# Nanobody variants against a DUF5105 domain-containing protein

The target was a DUF5105 domain-containing protein from Schaalia cardiffensis.

Target sequence: MSSQSAQAETSAPSGSGANQQLVKELKEFGISPSSEQVATLLRADTELAQLENLGLDLQLLAKTFVDKISYEVSDAQVQGDTALVTIRVSIPDFNEEASRGLEEAFTQKVAESGIDPMAPDEATLIKLFSDTVNEYLASSSFPMKSDDFTVEYVRKNGTWEMKDPTDFDRALAEFMGSPQI

Starting nanobody, numbered sequentially: QVQLVESGGGLVQAGGSLRLSCAASGFSIIFAVMGWYRQAPGKQRELVAAISLFGRTNYGDSVKGRFTISRGNAKNTVYLQMNSLSVEDTAVYYCARVAVSSDLGMPESDVDYWGQGTQVTVSS

The predicted pose of the binder on its target:
């Protein structure tokens, strides 16, 4: 093979069509957790389980979290029937900024409700708290974090498949939180 | 009926440690802003530590780095870990529930419930 076209088929998949196919396959392999899987993980946290018992809508919270997860292919190196794909995953970040924002939103919602914060109706306060958490998480103001994951894909019968989906699932779970859940 | 019950006070030698507990009943501490205040003889009550709904904390300058406030939501209890105690820490320590606020500067006027207090005495 002589030194022909320097137009290398290097590392990037062609166009948006290839990205859309990889995004579709990522979702079809269950690399994105279902809202029920997230809710189950959240219920393993004793404090969140107690909040759900008091009225926090944990199912809606889990759905909102999953709906905000995004995946973006940032690099792909295709070699025959194998590909090494770098996927940027973005998720909500429950950090100090998020905690401060939730408290500010909750304080404002209590003020707008007409509830006396010095003598609150606890049932109503629980409802406002649940609404605040879900509304703020859904908002564009909630902080996000991202990380890159390098994942091997293999082509079988014309379709790209993740070689080790269990390894990716484990890495993603670590990124999303403590493995002690 | 809201109640705050402190425990864990007592006599300790300088340089020692104590952990105070505040058991809450009649409300869930998950939705509350909780604080520890102290009053030495002849002094005004002062903020020691505050903890917000989501675990943000604020400390009085004289205790920063030595004291840690925390919450055990499953036990409906707030804790104050006090390390490196000195005679200046001798006081009655009060657990308090404060008004909902995003500002942990917490003037005493924001407190809506007080505990009975627990004595901490640090000997030289």
């Amino acid at each position: 093979m002589s030194s022909q076209s320097a137009q290398a088929e290097t590392s990037a998949p062609s166009g948006s069509g290839a990205n859309q196919q990889l995004v579709k396959e990522l979702k079809e392999f269950g690399i994105s957790p279902s809202s029920e899987q997230v809710a189950t993980l959240l219920r393993a946290d004793t404090e969140l389980a107690q909040l759900e018992n008091l009225g926090l809508d944990l199912q809606l919270l889990a759905k909102t979290f999953v709906d905000k997860i995004s995946y973006e292919v940032s690099d792909a190196q295709v070699q025959g029937d194998t590909a090494l794909v770098t996927i940027r995953v973005s998720i909500p970040d429950f950090n100090e900024e998020a905690s401060r924002g939730l408290e500010e939103a909750f304080t404002q919602k209590v003020a707008e409700s007409g509830i006396d914060p010095m003598a609150p109706d606890e049932a109503t306060l629980i409802k406002l708290f649940s609404d605040t958490v879900n509304e703020y998480l859904a908002s564009s103001s909630f902080p996000m974090k991202s990380d890159d994951f390098t994942v091997e894909y293999v082509r079988k019968n014309g379709t790209w498949e993740m070689k080790d989906p269990t390894d990716f699932d484990r890495a993603l779970a670590e990124f999303m939180g403590s493995p002690q859940i | 009926q809201v109640q705050l019950v402190e425990s864990g006070g007592g006599l300790v030698q300088a340089g020692g440690s104590l952990r105070l507990s505040c058991a809450a009943s009649g409300f869930s501490i998950i939705f509350a802003v909780m604080g520890w205040y102290r009053q030495a003889p002849g002094k005004q009550r002062e903020l020691v530590a505050a903890i917000s709904l989501f675990g943000r904390t604020n400390y009085g300058d004289s205790v920063k780095g030595r004291f840690t406030i925390s919450r055990g939501n499953a036990k409906n209890t707030v804790y104050l870990q006090m390390n490196s105690l000195s005679v200046e820490d001798t006081a009655v320590y009060y657990c308090a529930r404060v008004a909902v606020s995003s500002d942990l500067g917490m003037p005493e006027s924001d407190v809506d419930y007080w505990g009975q207090g627990t004595q901490v005495t640090v000997s030289s």

All structures and outcomes were computed rather than measured, and real binding may differ.

## L53K+D110V

L53K+D110V was a poorer predicted binder than the starting design, which served as the baseline. In CDR2, L53 had rested against target F106, whereas D110 in CDR3 had no consistent partner. The variant could not be placed reliably. A charge beside the aromatic ring may have been costly, but neither mutation was tested alone.

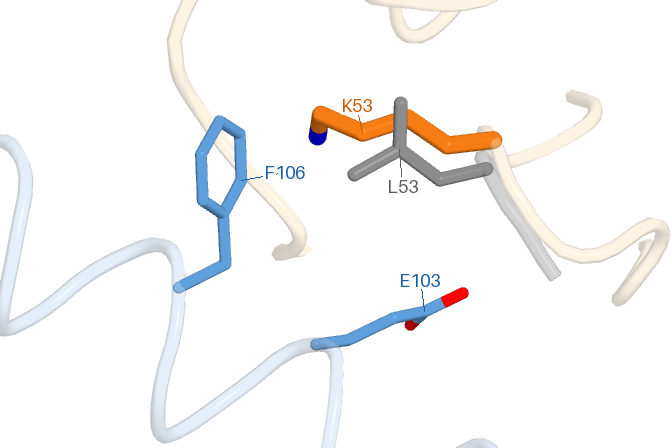
L53K near target E103 and F106, with the old side chain gray, the new one orange and target residues blue. Dashes in these pictures mark polar contacts in a single prediction; a bond that most other predictions lack is treated as absent in the text.

## I30R+L53M

Predicted affinity rose with I30R+L53M, which became the baseline. In CDR1, I30 had touched target Q50 and L51; arginine kept L51 and formed a salt bridge with E47. Binder M53 retained target F106 and also reached E103 and F129. Charge pairing, a flexible methionine fitting between helices, or both may have helped.

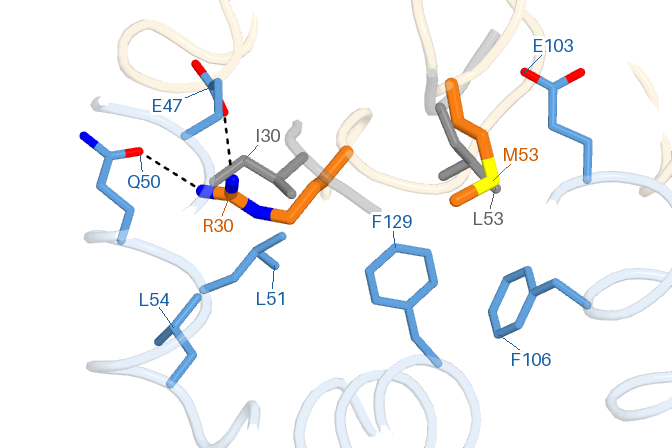
I30R+L53M with target E47, Q50, L51, E103, F106 and F129.

## R30I+M53Y

R30I+M53Y weakened the modelled interaction. Restoring isoleucine removed the salt bridge to target E47. Binder Y53 hydrogen-bonded to target T107 and the E103 backbone but lost F129, and neighbouring binder F54 lost its backbone hydrogen bond to target E103. The new polar contacts apparently did not offset these losses.

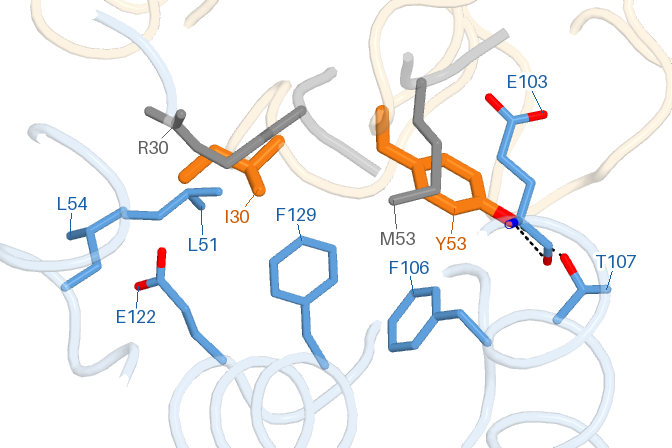
R30I+M53Y with target L51, E103, F106, T107 and F129.

## S52V+F54Y

With S52V+F54Y, predicted affinity fell sharply. Both CDR2 residues had hydrogen-bonded to target E103, F54 through its backbone, and the phenylalanine also lay against target S99, L102, F129 and I181. No dependable pose emerged. Valine lacks serine's hydroxyl and tyrosine adds one in partly nonpolar surroundings, so either could have been responsible.

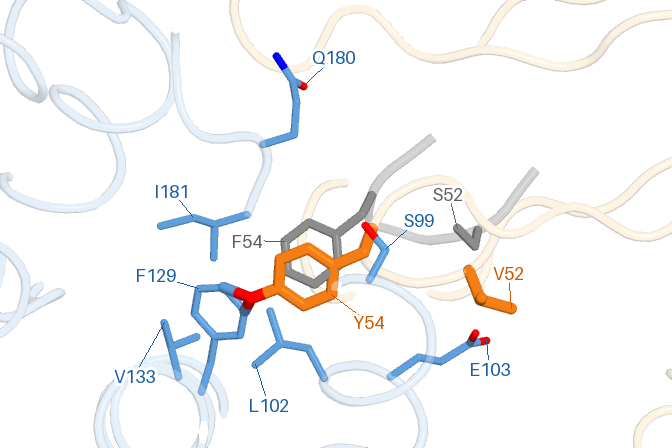
S52V+F54Y with target S99, L102, E103, F129 and I181.

## F31Y

F31Y was a much poorer predicted binder. In CDR1, F31 had occupied a hydrophobic patch formed by target F106, L125, I126 and F129. Tyrosine kept L125 and I126 but traded the aromatic partners for L51 and E122, while binder S28 and F54 lost hydrogen bonds. Since only a hydroxyl was added, the patch probably accommodated that polar group poorly.

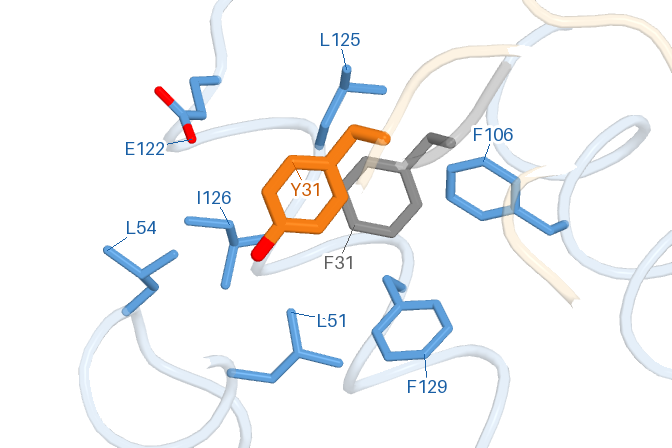
F31Y with target L51, F106, E122, L125, I126 and F129.

## F31L+M53A

The modelled interaction got weaker with F31L+M53A. Leucine stayed on target L125, I126 and F129 but no longer reached F106. Alanine kept none of methionine's contacts. Binder F54 picked up target F106 but lost its backbone hydrogen bond to E103. Shortening both side chains plausibly left the hydrophobic surface underfilled.

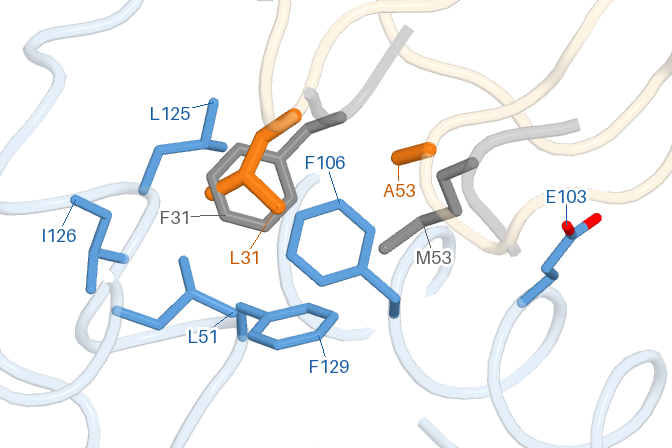
F31L+M53A with target E103, F106, L125, I126 and F129.

## R56Y+Y113G

R56Y+Y113G caused a large fall in predicted affinity. R56 in CDR2 had formed a salt bridge with target E103 and lain along E96, S99 and the like-charged R100. Y113 in CDR3 had touched target M118. Losing the salt bridge was a plausible cause, although the paired mutations and an uncertain pose left this unresolved.

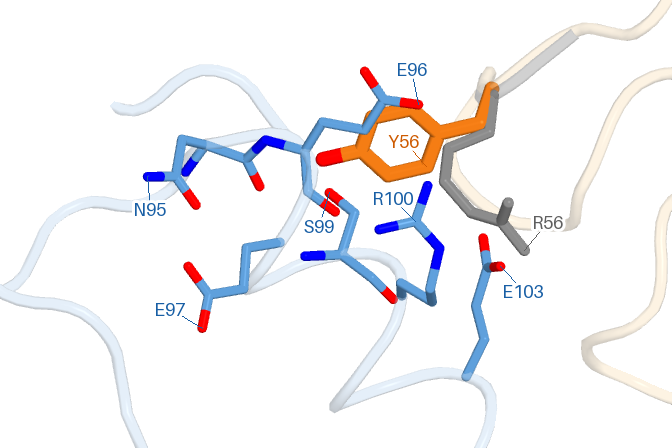
R56Y, laid onto the baseline's pose, with target E96, S99, R100 and E103.

## R30S+M53I

R30S+M53I made a poorer predicted binder. Serine lost the salt bridge to target E47 and only grazed L51. Isoleucine held target F106 and F129 but not E103, and binder F31 exchanged target F106 and L125 for L51. The missing charge or the stiffer, branched residue at 53 may have disturbed the fit.

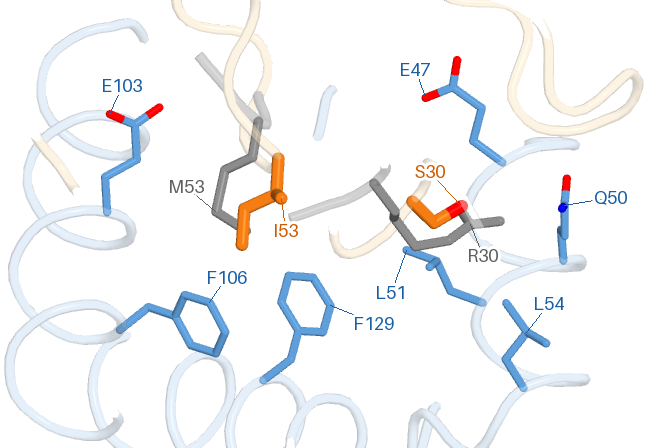
R30S+M53I with target E47, L51, E103, F106 and F129.

## F31L+F54L

Predicted affinity was about the same with F31L+F54L, and the baseline was kept. Binder L31 still met target L125 and I126. Binder L54 retained target S99, L102 and the backbone hydrogen bond to E103. Neither reached target F129, although binder R56 gained a salt bridge to target E96. Aromatic rings thus seemed dispensable here, which pointed to M53A as the likelier liability in F31L+M53A.

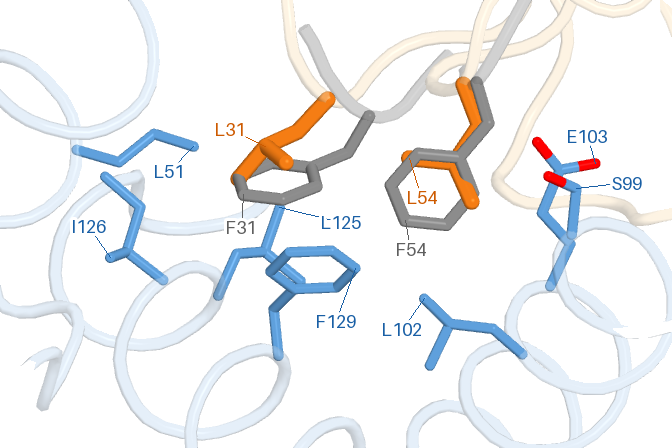
F31L+F54L with target S99, L102, E103, L125, I126 and F129.

## V100I+Y113L

V100I+Y113L strengthened the modelled interaction, and both CDR3 mutations were carried forward. V100 had touched target T107, whereas isoleucine reached F106, V110 and L125. Leucine at 113 gave up tyrosine's contact with target M118. Fuller hydrophobic packing by I100 was the more apparent explanation, though its effect was not isolated.

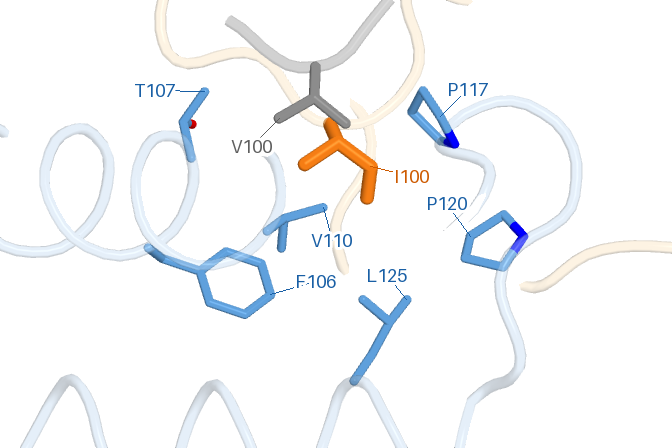
V100I with target F106, T107, V110 and L125.

## M53K+S102Y

Predicted affinity dropped steeply with M53K+S102Y. M53 had lain against target E103 and F106, and S102 in CDR3 against target E103 and E104. The variant had no reliable placement. As with L53K, lysine may have been unsuited to the aromatic surface despite the nearby glutamate; tyrosine's bulk could also have interfered.

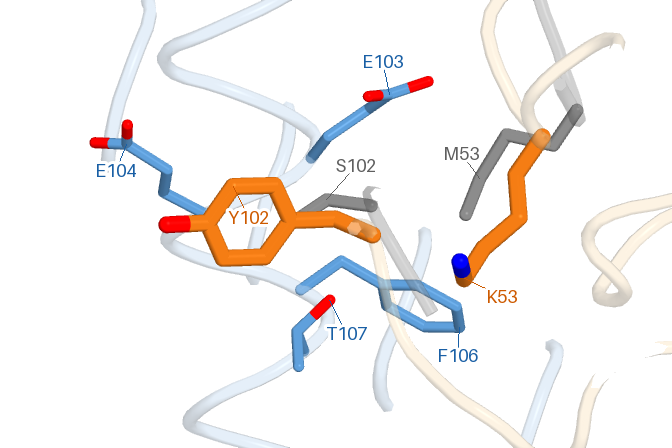
M53K+S102Y with target E103, E104, F106 and T107.

## S28G+S52G

S28G+S52G left the modelled interaction essentially unchanged and was not adopted. Glycine removed the hydrogen bonds from S28 in CDR1 to target E122 and from binder S52 to target E103. Those bonds may have contributed little, as is common when water can replace a polar partner.

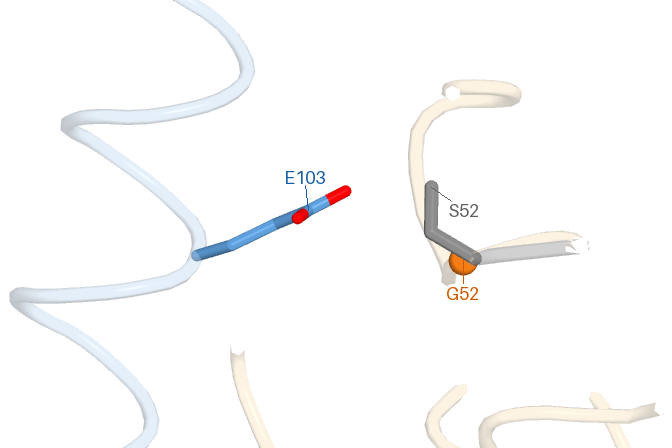
S52G with target E103.

## S102A

S102A was a comparable predicted binder, so serine stayed. Alanine maintained the contacts with target E103 and E104, and its backbone hydrogen-bonded to T107. The serine hydroxyl therefore appeared unnecessary against this helix.

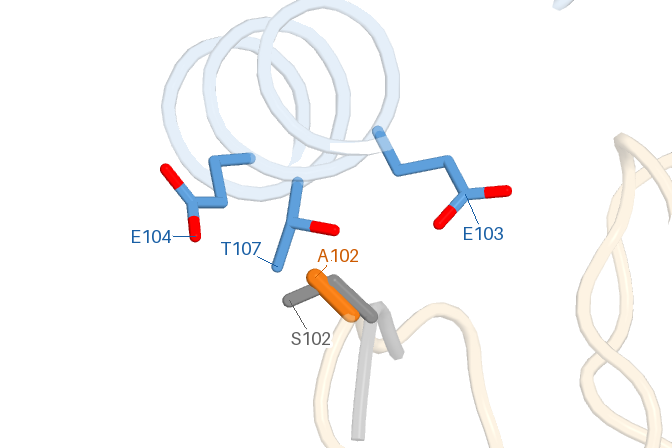
S102A with target E103, E104 and T107.

## R30K+F31Y

The modelled interaction became far weaker with R30K+F31Y. Lysine preserved the charge but exchanged target E47 and L51 for L54. Tyrosine touched target L54 and L125, losing F106, I126 and F129, and binder framework residue N73 lost its hydrogen bond to target E47. Given its earlier effect alone, F31Y could have accounted for the decline, leaving lysine's role unclear.

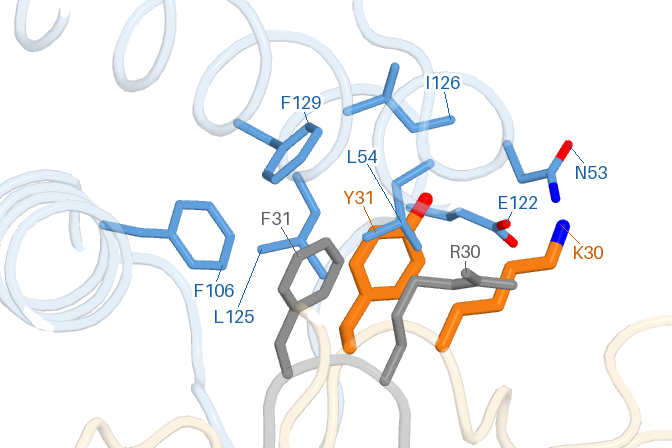
R30K+F31Y with target L54, F106, L125, I126 and F129.

## F54R

F54R lowered predicted affinity. Arginine kept the backbone hydrogen bond to target E103 and added a bond to the backbone of I181, but left S99, L102 and F129. Nonpolar packing seemed to matter more at this position than the extra polar contact.

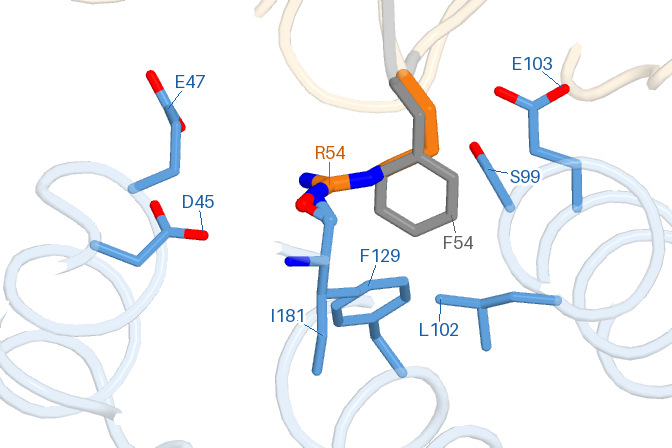
F54R with target S99, L102, E103, F129 and I181.

## R97S

R97S was a better predicted binder and became the baseline. In CDR3, R97 had hydrogen-bonded to the backbone of target M118, a loop residue; serine made no lasting contact. Binder R56 gained a contact with target S99, while binder S28 lost its bond to target E122. These changes did not readily explain the gain.

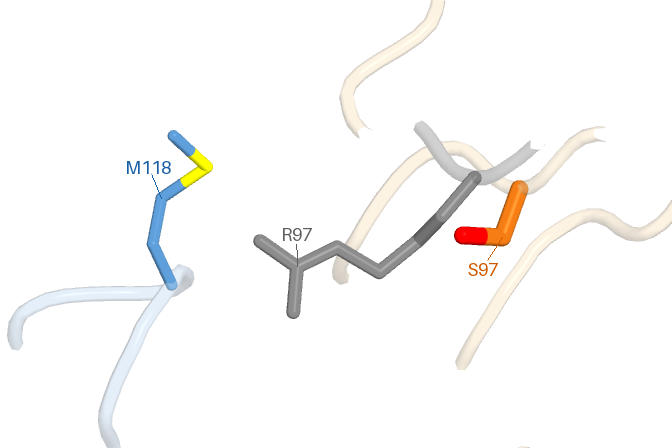
R97S with target M118.

## F31M+S52R

F31M+S52R greatly weakened the modelled interaction. Methionine held target F106, L125 and F129 but lost I126. Binder R52 formed a salt bridge with target E103, yet binder F54 lost its backbone bond to that glutamate and its contact with target S99. Arginine may have crowded CDR2, although a cost from F31M could not be excluded.

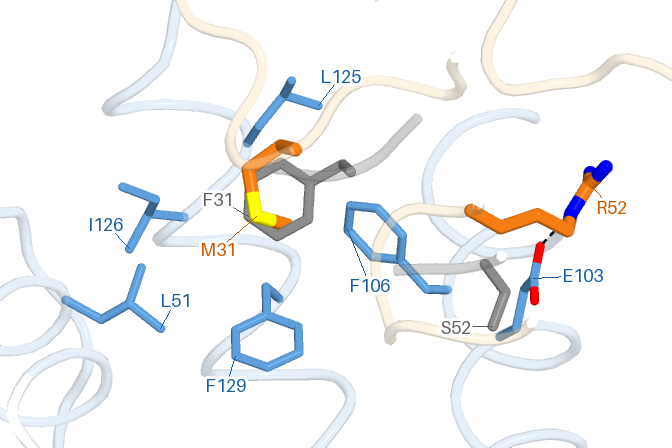
F31M+S52R with target E103, F106, L125, I126 and F129.

## F54M+S102E

Predicted affinity hardly moved with F54M+S102E, and neither mutation was kept. Methionine lost target L102 but preserved S99, F129 and the backbone bond to E103, consistent with tolerance for other hydrophobic residues. Binder E102 lay against target E103 and E104 with no evident net penalty from the like charges.

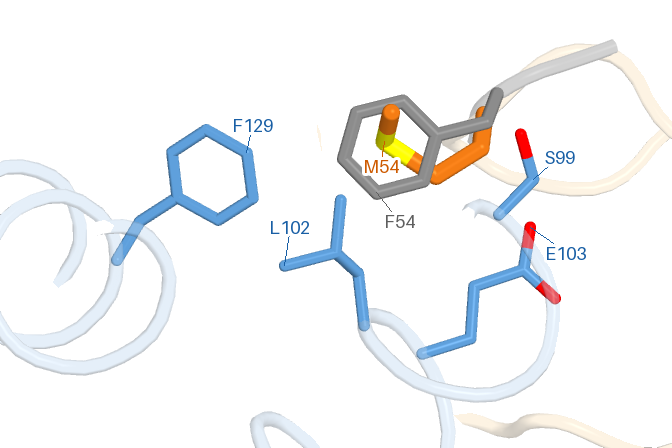
F54M with target S99, L102, E103 and F129.

## I30R+L53M+R97S+V100I+Y113L

The best design combined these retained mutations and was a far better predicted binder than the start. Its interface was modelled with moderate confidence.

Final sequence: QVQLVESGGGLVQAGGSLRLSCAASGFSIRFAVMGWYRQAPGKQRELVAAISMFGRTNYGDSVKGRFTISRGNAKNTVYLQMNSLSVEDTAVYYCASVAISSDLGMPESDVDLWGQGTQVTVSS

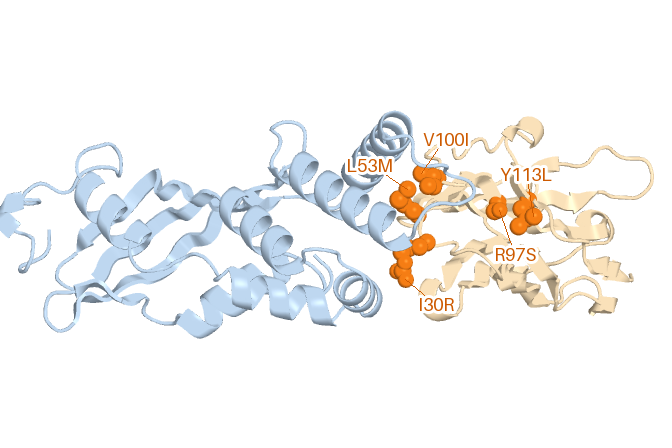
The final complex, with the target pale blue, the binder pale orange and side chains differing from the start as orange spheres.

Overall, the predictions favored hydrophobic side chains at binder positions 31, 53, 54 and 100, covering the helical surface around target F106, L125 and F129. Phenylalanine suited 31 and 54, with leucine tolerated at both and methionine at 54. Methionine at 53, isoleucine at 100 and arginine at 30 each came from a favorable pair of mutations. In the final model, R30 touched target L51, while target E47 was engaged by binder N73.

Around target E103, the predictions favored a small residue at binder 52, the backbone hydrogen bond from 54 and the salt bridge from R56. Serine was preferred to arginine at binder 97, and 102 accepted alanine or glutamate. The clearest choices to avoid were tyrosine at 31 and arginine at 54. Paired mutations also argued against lysine or alanine at 53, larger residues at 52 and replacing R56.